Minibinder design against a C-type lectin domain-containing protein from Unionidae

Target sequence: MSKLRQILLLSFIFCFGVVESSYRRHRRPNLIQRIEMGLNRIWSHVGKKICPEQYDLYAGDGGPFCYKIITEFCKNWTSARELCLAEGADLMTFTEKNFQEFREIIKDLYNIHAFECGPYAWVGATDATTDSVWLLVTGARLVDNSVMWATGEPGLGSSGKNCGILDGANLDFYMADENCEREAIPICQLILG

Starting binder sequence: SEEENEKEAKELEKELKKEYKKISLKELKKAYEFFQDQAKKAKKFKEEAEDSDDEDVKEFYELAVKVIKIGLKESAKYIKKKSQ

Computed backbone of the complex, before any changes:
Amino acid sequence: MSKLRQILLLSFIFCFGVVESSYRRHRRPNLIQRIEMGLNRIWSHVGKKICPEQYDLYAGDGGPFCYKIITEFCKNWTSARELCLAEGADLMTFTEKNFQEFREIIKDLYNIHAFECGPYAWVGATDATTDSVWLLVTGARLVDNSVMWATGEPGLGSSGKNCGILDGANLDFYMADENCEREAIPICQLILG
Amino acid sequence: SEEENEKEAKELEKELKKEYKKISLKELKKAYEFFQDQAKKAKKFKEEAEDSDDEDVKEFYELAVKVIKIGLKESAKYIKKKSQ
Repeated sequence: MSKLRQILLLSFIFCFGVVESSYRRHRRPNLIQRIEMGLNRIWSHVGKKICPEQYDLYAGDGGPFCYKIITEFCKNWTSARELCLAEGADLMTFTEKNFQEFREIIKDLYNIHAFECGPYAWVGATDATTDSVWLLVTGARLVDNSVMWATGEPGLGSSGKNCGILDGANLDFYMADENCEREAIPICQLILG
Repeated sequence: SEEENEKEAKELEKELKKEYKKISLKELKKAYEFFQDQAKKAKKFKEEAEDSDDEDVKEFYELAVKVIKIGLKESAKYIKKKSQ
């Protein structure tokens, strides 16, 4: 039995992080919770082989795609996009189908791993070409009533806020418009065929 | 291996049956919804996983599918039993 298979089985059937759970204050996971942990490890392993190195698989509604959340970088919007493009990806965009689930992924990551420049992440959305006309980096129009926008966003066509940002400090990681020179973490997305 | 996957799936099925005899109808319905959500996830990248040239990807994806199928089957069975 391979080492990887042993690790997955321990998550699946014998999931007793009995000694190593991050906190002992909780009851032992029930069988369904153990199955969930095992399935999540399988999805993570499968994703590492389907997606390029350092990319994870998103397989939920509105997927599949590969993504990389680069918590250790602080980049302005253009530099963040260039970093993603250099890897054959682009800045993360969302659809109505995937936004809420992916927002939960980002929130969960922030709860266990600090972002270098605070709880802010760039989105592949900009109105720099035509003020108040928001376009995704895919070329699609982003409408003002999109589910991605926080309540009251985007701001009234104010100059200087031409890039989309997920704001975890004030907006629960919903999107707002922001100055493109501000620094935030990049999220790179690679669409699977 | 496929033999290892079958063995693990059979063991999981035994454990699910033991648990499902004990838990409430409410908890059974939550488990059913969980497996339905996992089935949607598996369906979304089925082609990439099944057509992969990495045998580990295929093997572990197949194990996940077996687990999900067993979970759906046993959940539905015990929901029906406890609803009668």

All structures and outcomes here come from computed predictions of the interface, not from binding measurements.

The first variant combined the binder edits E4D, F35I and F60Y. On the target, E4 had formed a salt bridge with R5, F35 had touched I32 and I35, and F60 had met L4, R5 and L8. It scored far below the starting design, which remained the parent sequence. No reliable pose emerged, leaving the cause unclear.

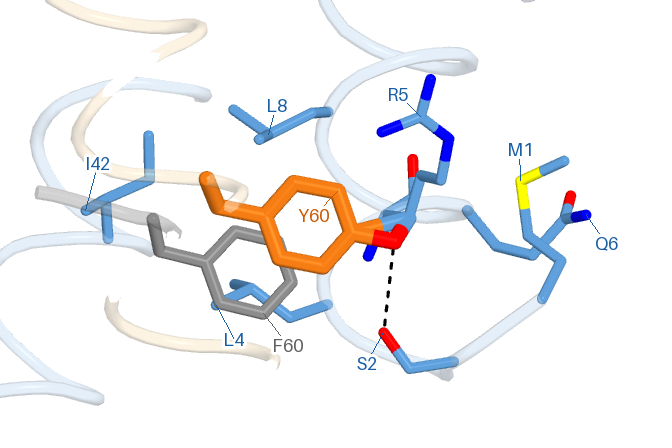
F60Y near target L4, R5 and L8, with the old side chain gray, the new one orange and target residues blue. Dashes in these pictures mark polar contacts in a single prediction; the description keeps to bonds found in a majority of the models.

L16I, A31G and E59K changed contacts on all three binder helices: L16 with target L31 and I35, A31 with I32, and E59's salt bridge to R5. The score fell far below the parent's, and the binder could not be placed confidently. Glycine may have destabilized the second helix, and lysine may have repelled R5.

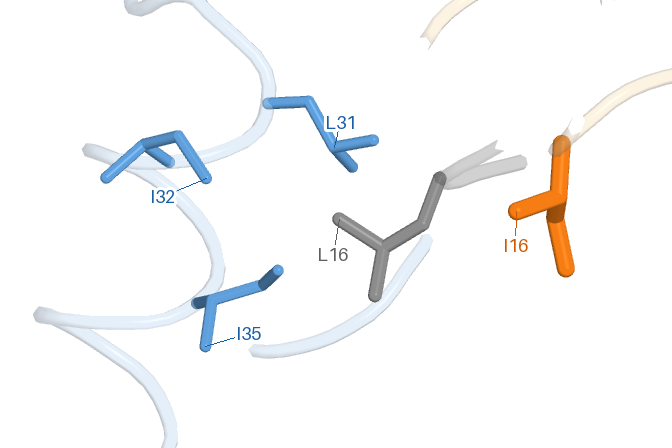
L16I laid onto the earlier design's pose, beside target L31, I32 and I35.

Next came K44N, D56E and F60M. K44 had only grazed the target loop around A59, D56 had grazed H45, and F60 lay against L4, R5 and L8. This variant scored above the parent sequence and replaced it. N44 hydrogen-bonded to the backbone of target A59 and G60, the longer E56 reached H45 with a hydrogen bond and K49 with a salt bridge, and flexible M60 met R5, L8 and I42. Any of these could have helped.

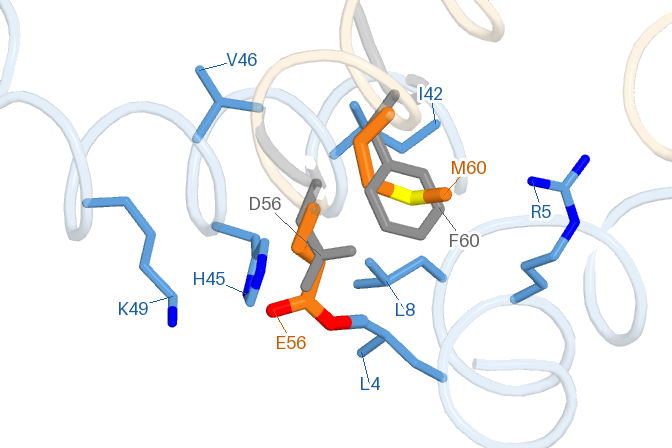
F60M and D56E with target R5, L8, I42, H45 and K49.

F34N, K40H and I68R altered residues that touched target E36 and L39, paired with D61, and rested on W43, respectively. The result scored far below the parent, with no dependable pose. Putting polar groups against L39 and W43 while giving up a salt bridge was probably costly.

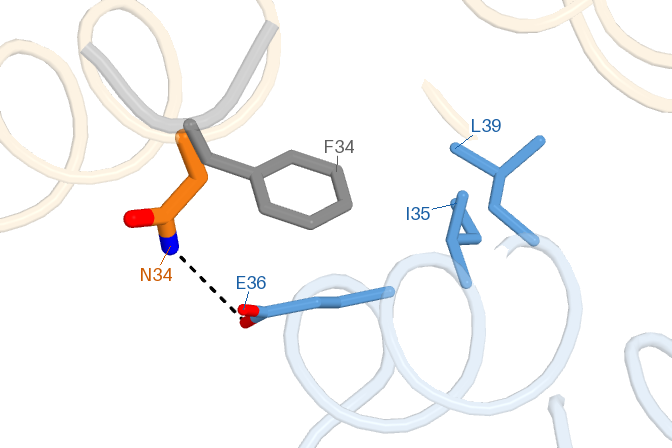
F34N near target I35, E36 and L39.

In the variant with N5P, E56R and V67R, the old residues had hydrogen-bonded to target R5, engaged H45 and K49, and touched L39, respectively. It scored below the parent. P5 and R67 held no steady contact, and R56 only brushed H45. Proline can disrupt a helix, and arginine likely suited neither positive K49 nor nonpolar L39.

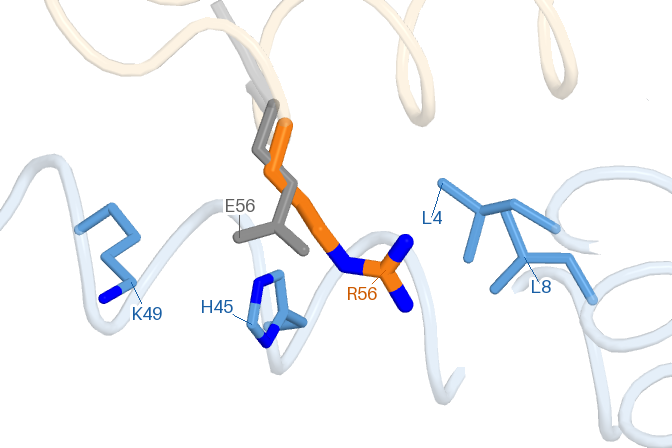
E56R near target H45 and K49.

L16I was then combined with Y61F and A64K. L16 touched target L31 and I35, Y61 touched W43, and A64 sat against I42 and W43. The variant scored far below the parent and yielded no trustworthy pose. A long, charged lysine may not have fitted alanine's space, although L16I had also appeared in an earlier steep drop.

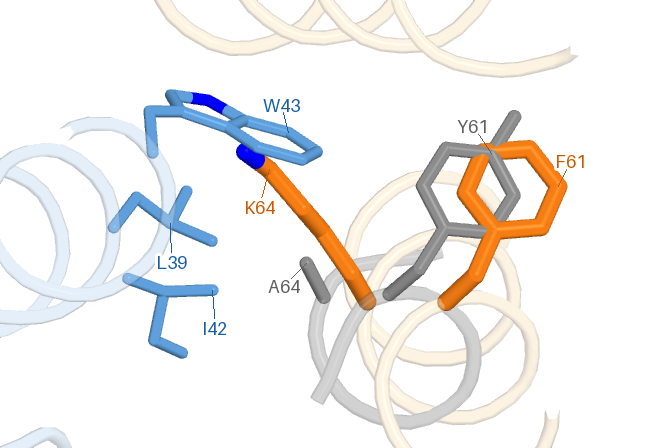
A64K and Y61F laid onto the earlier design's pose, beside target L39, I42 and W43.

E56Q, E59W and A64G replaced residues contacting target H45 and K49, M1, and I42 and W43, respectively. The score was about level with that of the parent, which was kept. Q56 lost the salt bridge and G64 barely reached the target, while W59 met L9 and binder I68 gained L39. Either the gains offset the losses, or the lost contacts were dispensable.

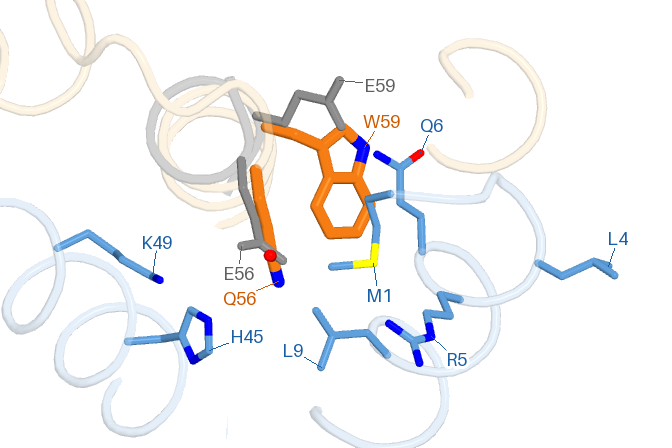
E56Q and E59W with target M1, L9, H45 and K49.

Another variant carried L12K, E56D and A64P, where L12 had touched target I35, E56 had engaged H45 and K49, and A64 had met I42 and W43. It scored below the parent. The pose shifted: K12 lay against I13, D56 kept only the K49 salt bridge, and P64 kept only I42. A charge on a nonpolar face and a mid-helix proline were plausible liabilities.

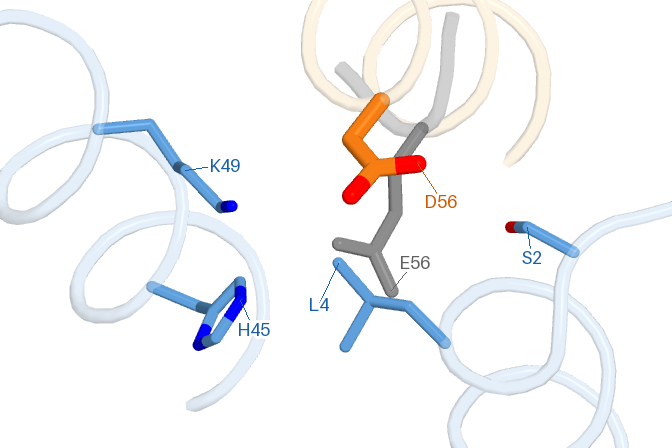
E56D near target H45 and K49.

E11I, L12W and K41L changed the residues touching target F14, I35 and A59, respectively. Together they scored far below the parent. L41 added W43, but I11 had no steady partner, W12 only skimmed I35, and contacts elsewhere with target I35 and I50 disappeared. Tryptophan may have been too bulky to let the helices settle.

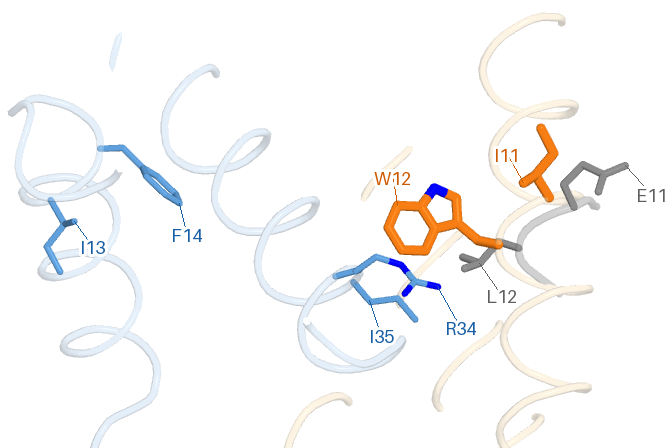
L12W and E11I with target I13, F14, R34 and I35.

L12F, F35W and E56F put larger rings where L12 had met target I35, F35 had met I32 and I35, and E56 had engaged H45 and K49. This combination scored far below the parent, and its placement was uncertain. Crowding around target I35 was one possible cause.

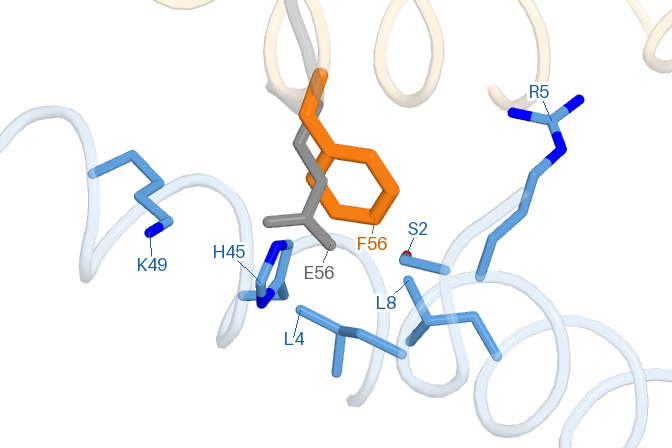
E56F near target L4, H45 and K49.

L12I, F45L and L63F followed. L12 had touched target I35 and L63 had touched L9, while F45 had spanned W43, I50, L57, A59 and P64. Scoring above the parent, this variant became the new parent sequence. I12 now met target F12, the smaller L45 retained W43, L57 and A59, and F63 reached L4 and L8. Better nonpolar fit against the target's N-terminal helix may have contributed, though no edit was isolated.

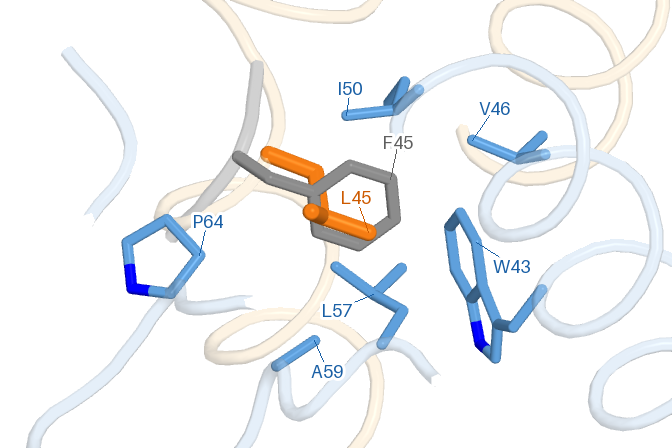
F45L with target W43, I50, L57, A59 and P64.

A49S, F63D and V67A were made next. A49 had no steady partner, F63 covered target L4 and L8, and V67 grazed F12 and I35. The variant scored below its parent. S49 brushed V46 and I50, A67 lost touch, and D63 formed a hydrogen bond to S2 and a salt bridge with R5. These polar bonds apparently did not repay the lost nonpolar contact.

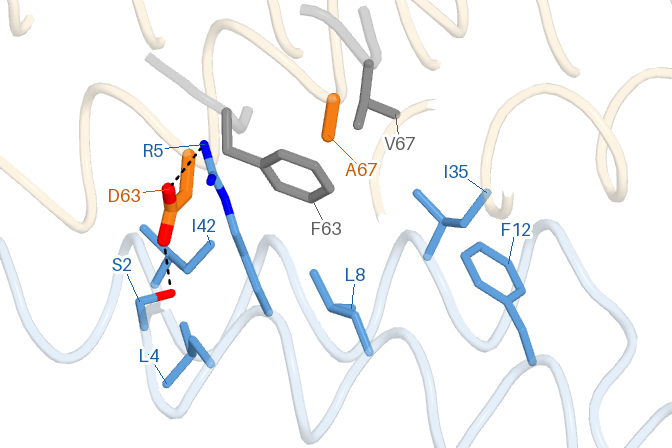
F63D and V67A with target S2, R5, L8, F12 and I35.

L45E, V57I and M60K changed L45's contact with target W43, L57 and A59, V57's with V46 and K49, and M60's with K3, L4 and H45. The score dropped far below the parent's. In a shifted pose, I57 kept the same partners, E45 held only W43, and K60 met I42 and H45. The two new charges beside nonpolar surfaces were likelier causes than the conservative V57I.

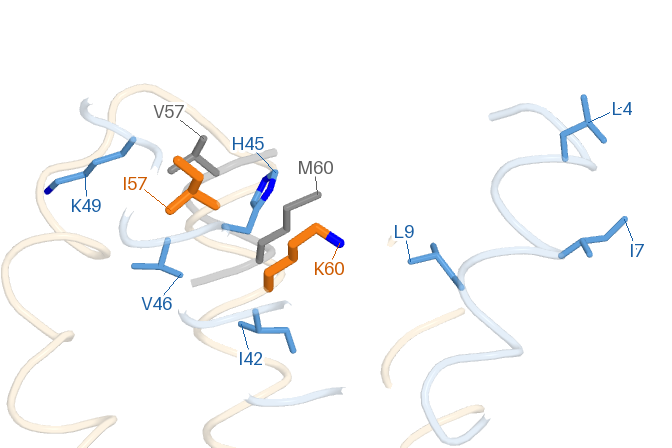
M60K and V57I with target I42, H45, V46 and K49.

E11I and F63D were paired with A31L. E11 had grazed target I13, F63 had covered L4 and L8, and A31 had touched I32. This variant scored below the parent. The pose moved, I11 made no steady contact, and binder L31 reached I32 and I35. D63 again paired with R5 and also touched L9, and the repeated decline suggested that this position preferred a ring to an acid.

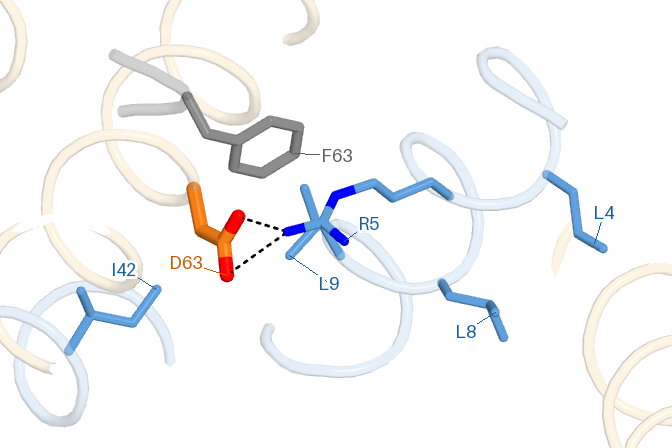
F63D among target L4, R5, L8 and L9.

A31L was also combined with F34I and F63Y. A31 had touched target I32, F34 had met I32, E36 and L39, and F63 had covered L4 and L8. The variant scored above the parent sequence and was adopted. Binder L31 contacted target L31, I32 and I35, I34 kept I32 and E36, and Y63 lay against L8, F12 and I42. Leucine and tyrosine may have filled these nonpolar patches better, and the gain suggested that A31L had not driven the preceding decline.

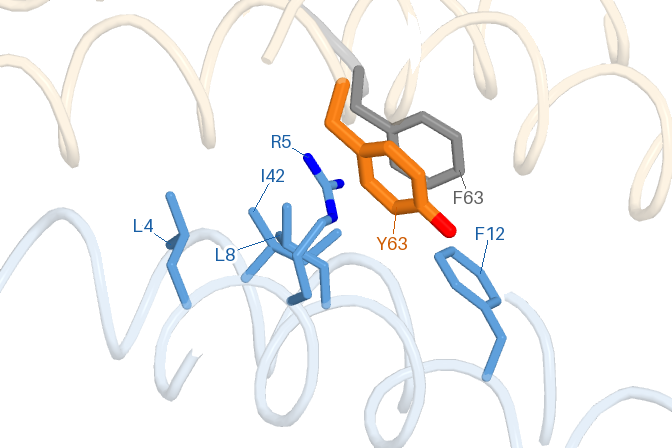
F63Y among target L8, F12 and I42.

That variant was the best overall, scoring far above the start with a confidently predicted interface. It carried L12I, A31L, F34I, K44N, F45L, D56E, F60M and L63Y.

Final binder sequence: SEEENEKEAKEIEKELKKEYKKISLKELKKLYEIFQDQAKKAKNLKEEAEDSDDEEVKEMYEYAVKVIKIGLKESAKYIKKKSQ

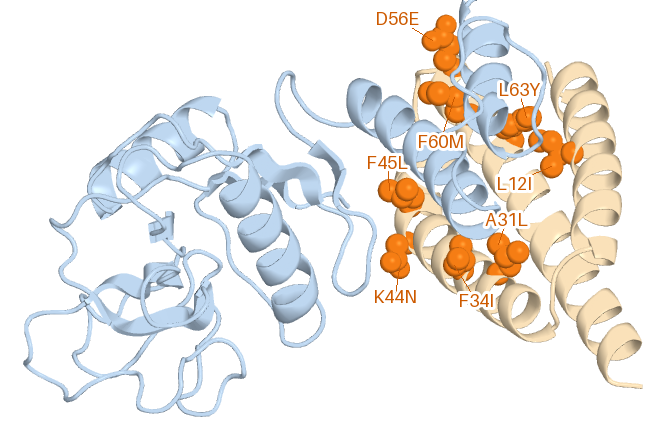
The final complex, with the target pale blue, the binder pale orange and side chains that differ from the start as orange spheres.

For this target, the predictions favor a broad nonpolar face with polar contacts at its edges, though edits always came in groups and individual preferences remain inferences. Binder positions 31, 34 and 35 suit hydrophobic residues covering target L31, I32, I35 and L39. Around target W43, the favored design has leucine at 45, tyrosine at 61, small residues at 42 and 64, and a hydrogen bond from Q38. The target's N-terminal segment favors aliphatic residues at binder 12 and 16, methionine at 60, an aromatic ring at 63 and valine at 67.

At the edges, the favored design places acids near target R5 and K49, lysine at 40 opposite D61, and asparagine at 44 against the backbone of A59 and G60, although glutamine at 56 was tolerated in one combination. The predictions argue against charges at binder 12, 45, 60, 63, 64, 67 and 68, large rings at 12, isoleucine at 16, and prolines in the helices.